The surface that the binder covers on its target, a fibroblast growth factor, runs from an exposed strand near the amino terminus, across a hydrophobic patch, to a rim of charged and polar side chains. The binder, a 69-residue miniprotein, pairs its first strand with that target strand and lays two helices alongside. All structures and binding outcomes here are computed estimates, and none has been measured.

Target: MLVYPAVINRTMGTIALACNDMTPEQMATNVNCSSPERHTRSYDYMEGGDIRVRRLFCRTQWYLRIDKRGKVKGTQEMKNSYNIMEIRTVAVGIVAIKGVESEYYLAMNKEGKLYAKKECNEDCNFKELILENHYNTYASAKWTHSGGEMFVALNQKGVPVRGKKTKKEQKTAHFLPMAIT

Starting binder: MRYAYLFISFPDGGRRVRYRVRFSARARLVAAQLVLQLLAADVSEWRRIVEAYARQYSDNPNFRVERLN

A model of the two together, with the target as the first chain:
Amino acid sequence: MLVYPAVINRTMGTIALACNDMTPEQMATNVNCSSPERHTRSYDYMEGGDIRVRRLFCRTQWYLRIDKRGKVKGTQEMKNSYNIMEIRTVAVGIVAIKGVESEYYLAMNKEGKLYAKKECNEDCNFKELILENHYNTYASAKWTHSGGEMFVALNQKGVPVRGKKTKKEQKTAHFLPMAIT
Amino acid sequence: MRYAYLFISFPDGGRRVRYRVRFSARARLVAAQLVLQLLAADVSEWRRIVEAYARQYSDNPNFRVERLN
Repeated sequence: MLVYPAVINRTMGTIALACNDMTPEQMATNVNCSSPERHTRSYDYMEGGDIRVRRLFCRTQWYLRIDKRGKVKGTQEMKNSYNIMEIRTVAVGIVAIKGVESEYYLAMNKEGKLYAKKECNEDCNFKELILENHYNTYASAKWTHSGGEMFVALNQKGVPVRGKKTKKEQKTAHFLPMAIT
Repeated sequence: MRYAYLFISFPDGGRRVRYRVRFSARARLVAAQLVLQLLAADVSEWRRIVEAYARQYSDNPNFRVERLN
């Protein structure tokens, strides 16, 4: 195994990138073994989009749901097919969230209103942050307001919260991606 | 399938823990995000961050986290 000298050192933490686990035949054709800059090439952000299929469970006890009419709200029904989401990485730290059954993308406009679209635009791009408690936050990648970032959130009644009234620390904005069973 | 690897090491609980992240081209952006999140966090948070990615990608053939010790 080859280890590249791309070592990042921060207060005794280290991160080292090693290129590959290859046979001799694979080494002869290896254009996939990269320097650290491989992760920054523009063509890779579209082709390197990984996918997770999850139910997004809010800490308020509601599953995120997008129905076939494009309505965004919470449901307590775990096995509802409208709460199955495809979470695709579209750039570093940025995801698009698509209701698998409805075929709508989750979106947020500049006023912080959650809605859904059949065809993705920048309103569908969310910064995904994995928190230490294993919940995630999803903030509009495009839109902010004077008070900061605007988050996807469901209140105690399962109703979407306007992004202008959200904070990263609030349980209404915390979602647990649950595997499909 | 061709893989790249991240080796992540840091002090935790009076010892040095070591992780290996194996990722394919399809998961390059996930690996990059992990690195950026680690660099933005204090090293005391690194174990929780790495293990959170391990959990959230545990069923993914393109991104696998393994504790080495």

Each mutant is compared with the parent, the best design up to that point, and mutations always refer to binder residues.

What does p.Gln56Arg do? In the second helix, Gln56 hydrogen-bonds with target Arg52, Arg54, His134 and Asn136 and rests against Ile130 and Pro177.

Prediction: The mutation is expected to reduce affinity sharply. No reliable bound arrangement emerges, so the reason is an inference: a longer, positive side chain may fit poorly near two target arginines.

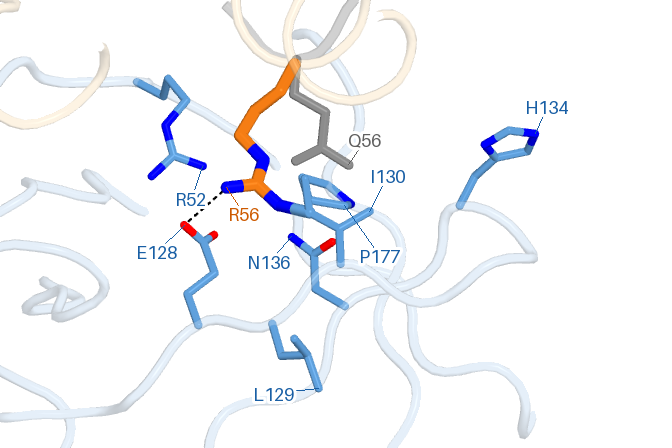
p.Gln56Arg near target Arg52, His134 and Asn136, with the old side chain gray, the new one orange and target residues blue. These views use one predicted model apiece and draw its polar contacts as dashes; a bond that most other predictions lack is treated as absent in the text.

How does p.Val43Ile fare, where the second helix meets target Thr11 and Gly13?

Prediction: It is predicted to be harmless, but no gain. Isoleucine only grazes target Met12 and Gly13, suggesting that the valine's packing matters little.

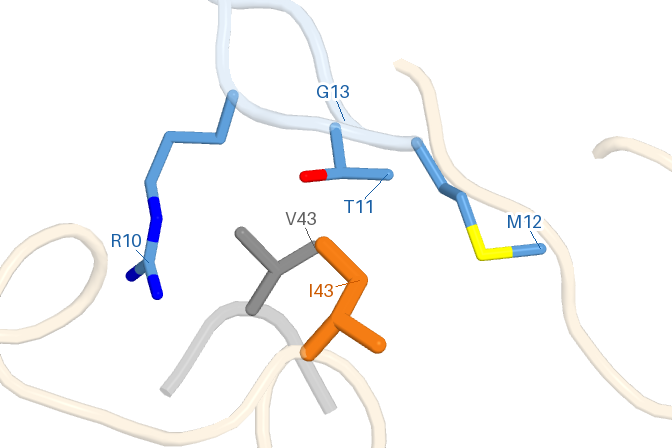
p.Val43Ile beside target Thr11, Met12 and Gly13.

And p.Leu29Val? This leucine in the first helix lies against target Gly48, Thr89 and Ala91.

Prediction: This one is expected to hurt. Valine keeps those neighbors and adds target Gly49 and Val92, while binder Ala32 trades target Val92 for Ala28. The contacts offer no clear cause, though a shorter, beta-branched residue may suit the helix less well.

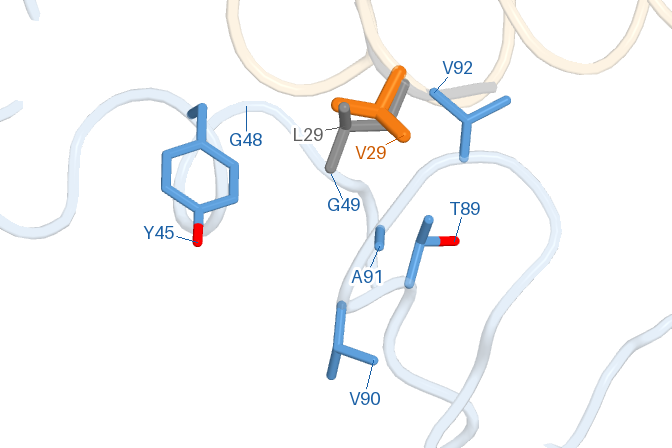
p.Leu29Val among target Gly48, Thr89, Ala91 and Val92.

Further along that helix, Leu36 only brushes target Val92. What follows from p.Leu36Arg?

Prediction: Arginine is expected to enhance affinity greatly, and this mutant becomes the parent. It lies against target Val92 and hydrogen-bonds to its backbone, while binder Leu29 and Val30 gain contacts with target Val92 and Thr89. A long side chain with a polar tip may help seat the helix.

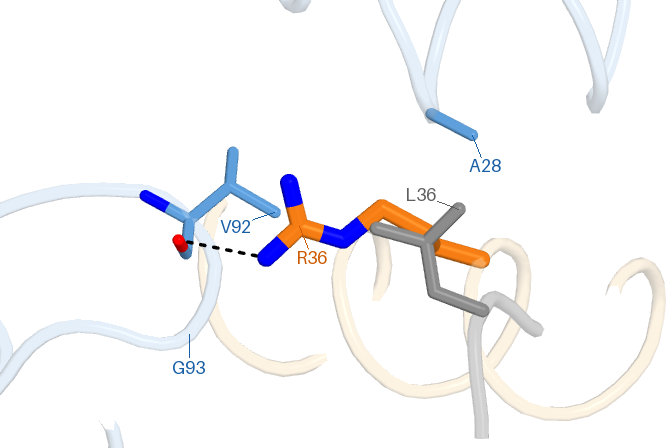
p.Leu36Arg beside target Val92 and Gly93.

Loop residue Asn60 hydrogen-bonds to target Asp50. What happens with p.Asn60Asp?

Prediction: The mutation is predicted to be helpful and is carried forward. The contacts do not explain why, since a hydrogen bond gives way to two neighboring negative charges, which would ordinarily repel.

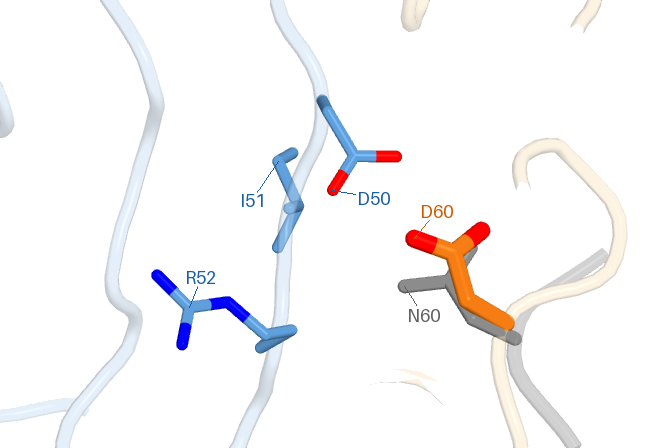
p.Asn60Asp near target Asp50 and Arg52.

What about p.Pro11Phe + p.Arg16Glu? In the first strand, Pro11 touches target Met12, and in the second, Arg16 hydrogen-bonds to that methionine's backbone.

Prediction: The pair is expected to leave affinity about the same and is not kept. Phe11, which has the amide hydrogen that proline lacks, adds a backbone hydrogen bond to target Met12, while Glu16 has no lasting contact. Binder Trp46 also reaches target Arg10. Gains and losses may cancel.

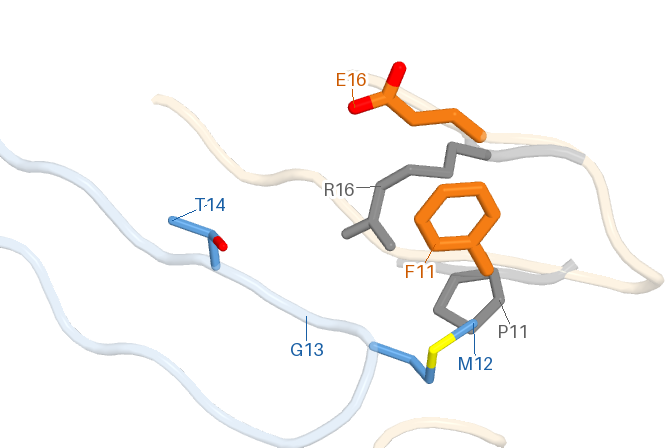
p.Pro11Phe + p.Arg16Glu beside target Met12, Gly13 and Thr14.

In the first helix, Leu39 contacts target Ile8, Arg10 and Ile15, with a backbone hydrogen bond to Arg10. How does p.Leu39Phe compare?

Prediction: Phenylalanine is expected neither to help nor to hurt. It retains only target Ile15, and binder Val43 loses target Gly13, so the exact packing here seems negotiable.

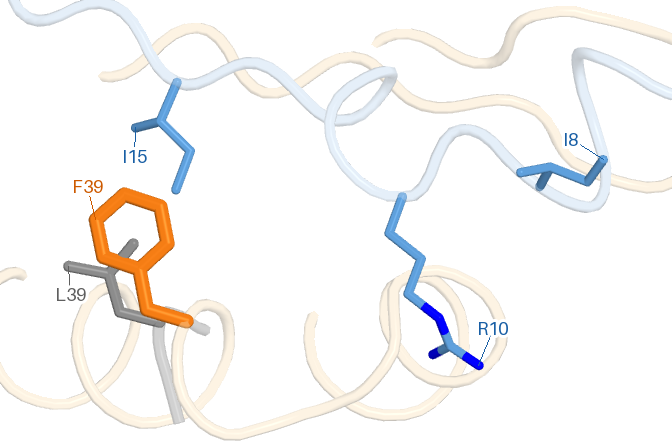
p.Leu39Phe with target Ile8, Arg10 and Ile15.

What comes of p.Arg2Lys + p.Ile8Leu? Near the binder's amino terminus, Arg2 forms a salt bridge with target Asp21, while Ile8, in the first strand, rests on target Ile15.

Prediction: Together they are predicted to be harmless, and the parent stays. Lys2 merely skims target Asn20, while Leu8 preserves the hydrophobic contact. The salt bridge appears dispensable.

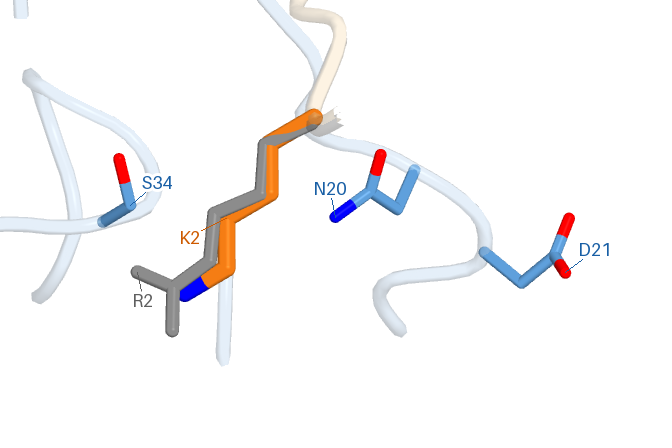
p.Arg2Lys near target Asn20 and Asp21.

Next, what of p.Arg36Asn + p.Leu39Val? Arg36 holds target Val92 by packing and a hydrogen bond, and Leu39 meets target Ile8, Arg10 and Ile15.

Prediction: Little change in affinity is expected, and neither is kept. Asn36 hardly reaches target Val92, while Val39 keeps Ile8 and the backbone bond to Arg10. Binder Gln33 picks up target Val92, and binder Gln37 loses target Leu129 and Ile130. The arginine's hydrogen bond thus looks nonessential: its earlier benefit may have come partly from removing leucine, unless Val39 compensates here.

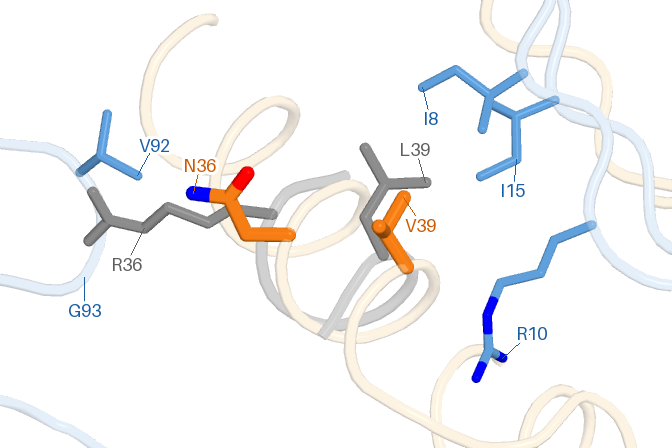
p.Arg36Asn + p.Leu39Val with target Ile8, Arg10, Ile15 and Val92.

How does p.Gln56Met turn out? In this parent, Gln56 hydrogen-bonds with target Arg54, His134 and Asn136 and lies against Ile130 and Pro177.

Prediction: Methionine is expected to reduce affinity. Only the backbone bond to target Arg54 and the contact with Ile130 survive, and binder Gln37 loses target Leu129 and Ile130. With arginine also disfavored, the site probably calls for a neutral amide that can both donate and accept hydrogen bonds.

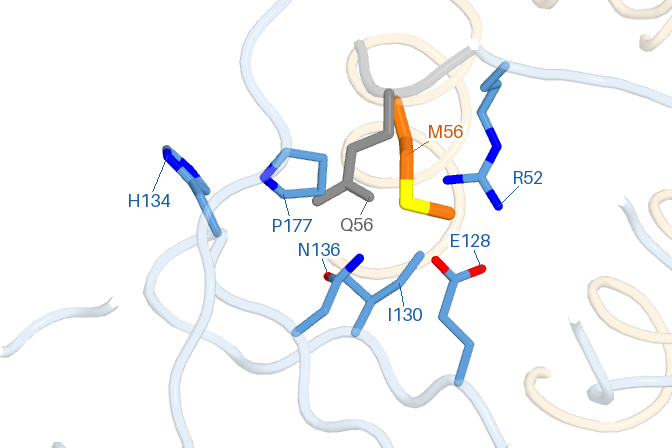
p.Gln56Met among target Ile130, His134, Asn136 and Pro177.

Where does p.Ala41Gly + p.Asn62Ser lead? Both sit in loops, Ala41 without a stable target contact and Asn62 just reaching target Asp50.

Prediction: The pair is predicted to be neutral, leaving the parent in place. Gly41 grazes target Arg10 and Ser62 grazes Asp50, probably too lightly to matter.

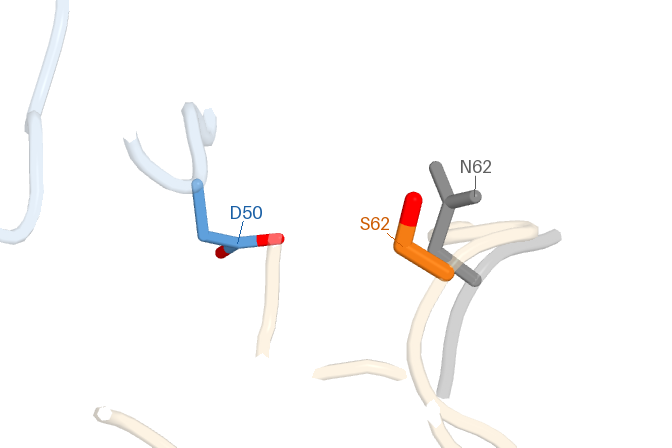
p.Asn62Ser near target Asp50.

In the first strand, Phe7 pairs through its backbone with target Ala16 and sets its ring on Ala18. What is the effect of p.Phe7Gln?

Prediction: It is predicted to be harmless, without improving on the parent. The ring contact goes, but the strand pairing, which needs no particular side chain, remains. Binder Leu6 and Phe23 gain target Met27, and binder Val35 gains target Pro24.

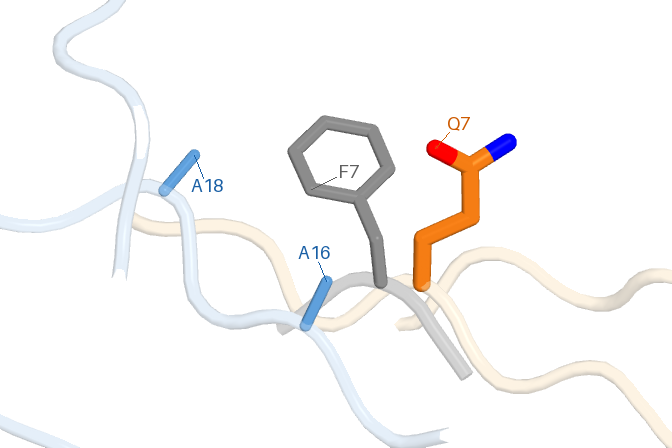
p.Phe7Gln beside target Ala16 and Ala18.

Arg28, in the first helix, has no consistent target partner. What does p.Arg28His bring?

Prediction: Affinity is expected to hold about level. Histidine settles against target His39, but this added contact apparently contributes little.

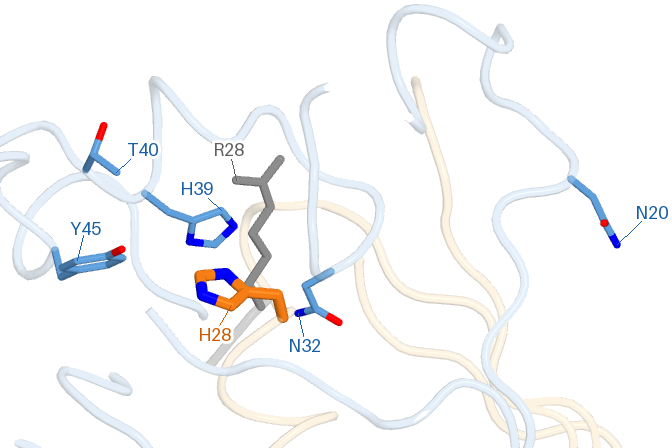
p.Arg28His near target Asn32, His39 and Tyr45.

What happens with p.Phe23Tyr + p.Tyr57His? Phe23, in the second strand, lies on target Leu17, while Tyr57, in the second helix, both packs against and hydrogen-bonds to target Arg52.

Prediction: The pair is predicted to be very harmful. Both residues keep their packing partners, but His57 lacks the hydrogen bond. Losing that bond, or placing a hydroxyl in hydrophobic surroundings at position 23, could be responsible; the two effects cannot be separated.

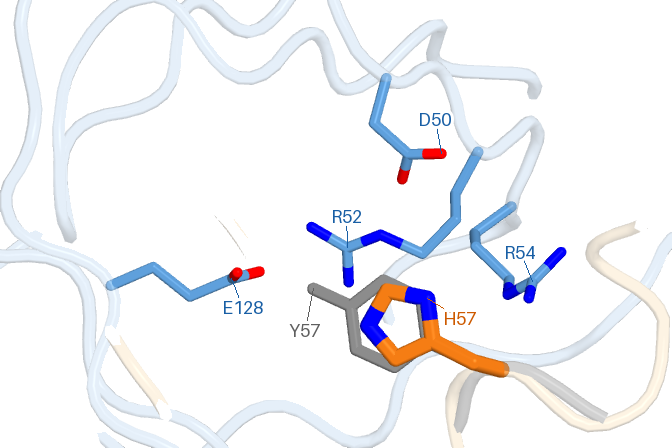
p.Tyr57His with target Asp50, Arg52, Arg54 and Glu128.

How does p.Phe7Leu fare, replacing the ring that rests on target Ala18 beside the backbone pairing with Ala16?

Prediction: Leucine is expected to make little difference. Like glutamine, it loses target Ala18 and keeps the pairing, again suggesting that the backbone does the work.

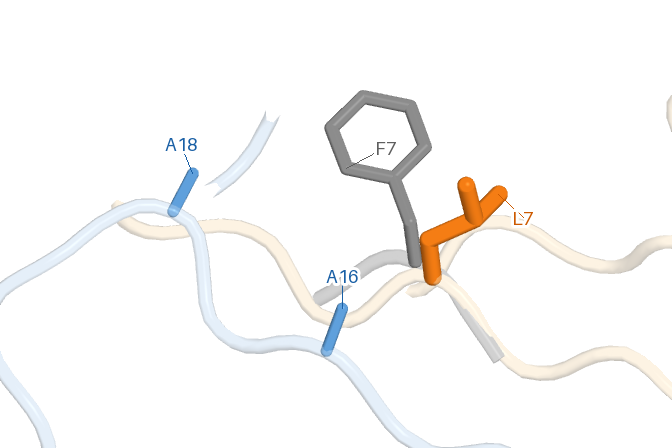
p.Phe7Leu beside target Ala16 and Ala18.

In the second helix, Glu45 sits near the similarly charged target Glu132, and Arg55 packs against and hydrogen-bonds to target His134. What results from p.Glu45Arg + p.Arg55Ala?

Prediction: The pair is expected to help, and both mutations enter the parent. Arg45 forms a salt bridge with target Glu132, as does binder Arg48, and binder Ile49 joins them against that glutamate. Ala55 scarcely touches target His134, but binder Ala52 now meets it. Replacing repulsion with attraction is a plausible cause, as is a closer fit of the helix, and neither mutation is tested alone.

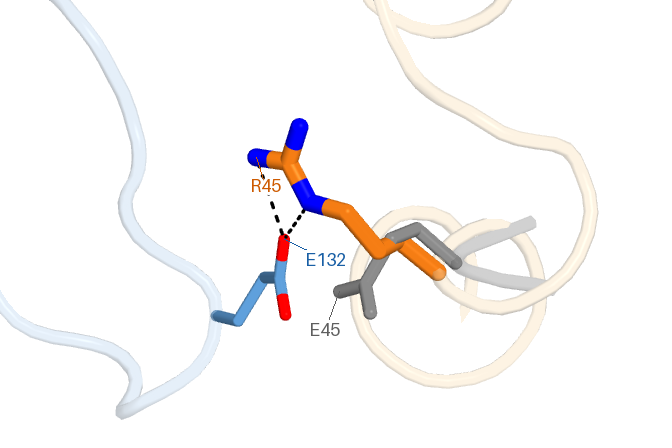
p.Glu45Arg beside target Glu132.

What about p.Ala31Ser, at a position in the first helix with no persistent target contact?

Prediction: It is predicted to be harmless and is not adopted. Serine finds no steady partner either, which probably explains the indifference, although binder Tyr5 gains a contact with target Asn20.

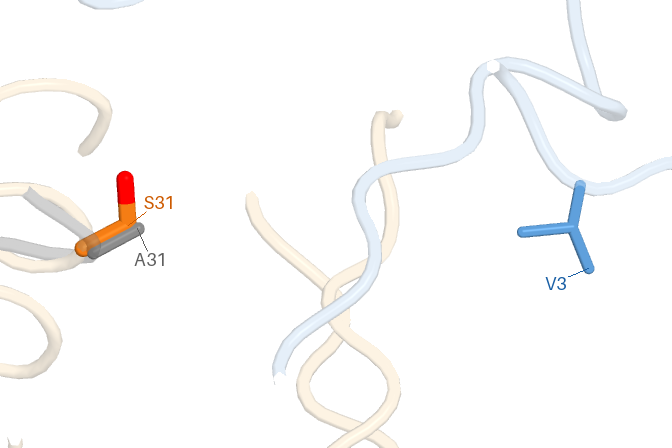
p.Ala31Ser near target Val3.

In this parent, Arg2 only brushes target Met22. What does p.Arg2Thr do?

Prediction: No appreciable change in affinity is expected. Threonine just skims target Asp21, consistent with a peripheral position that needs no positive charge.

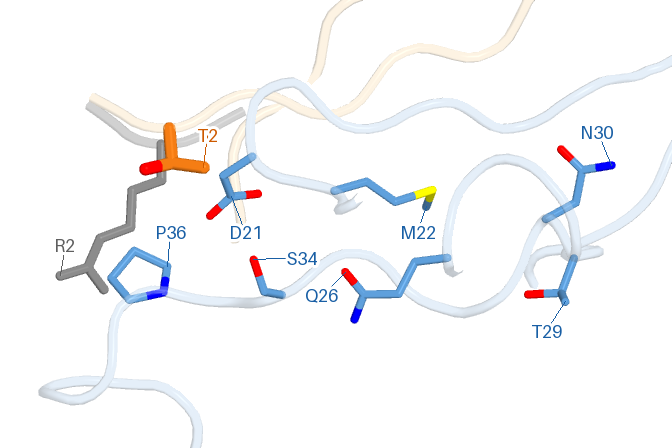
p.Arg2Thr near target Asp21 and Met22.

The best design overall carries p.Leu36Arg + p.Glu45Arg + p.Arg55Ala + p.Asn60Asp. It is expected to enhance affinity greatly over the start, and its interface is modelled with confidence.

Final binder: MRYAYLFISFPDGGRRVRYRVRFSARARLVAAQLVRQLLAADVSRWRRIVEAYAAQYSDDPNFRVERLN

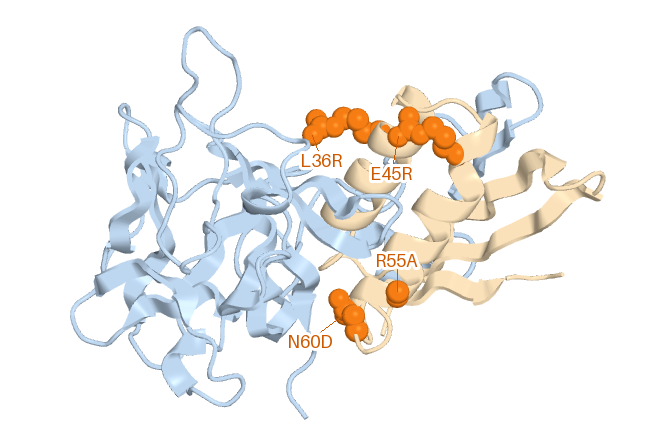
The final complex, with the target pale blue, the binder pale orange and side chains that differ from the start as orange spheres.

For this target, the predictions favor a binder strand whose positions 5, 7 and 9 pair by backbone with target Ala18, Ala16 and Thr14, with hydrophobic residues at binder positions 6, 8, 23, 35, 38 and 46 covering target Ile15 and Leu17. In the first helix, they favor leucine over valine at 29, against target Thr89 and Ala91, and arginine over leucine at 36, beside target Val92, where asparagine may also serve.

In the second helix, they favor glutamine at 56 for its hydrogen bonds to target His134 and Asn136, and arginine at 45, facing target Glu132, together with alanine at 55. Aspartate is preferred at loop position 60, for reasons the contacts leave open. Binder positions 2, 7, 28, 31, 39 and 43 tolerate the replacements tried. The predictions argue against arginine or methionine at 56, and against exchanging both Phe23 and Tyr57, the partners of target Leu17 and Arg52, for tyrosine and histidine.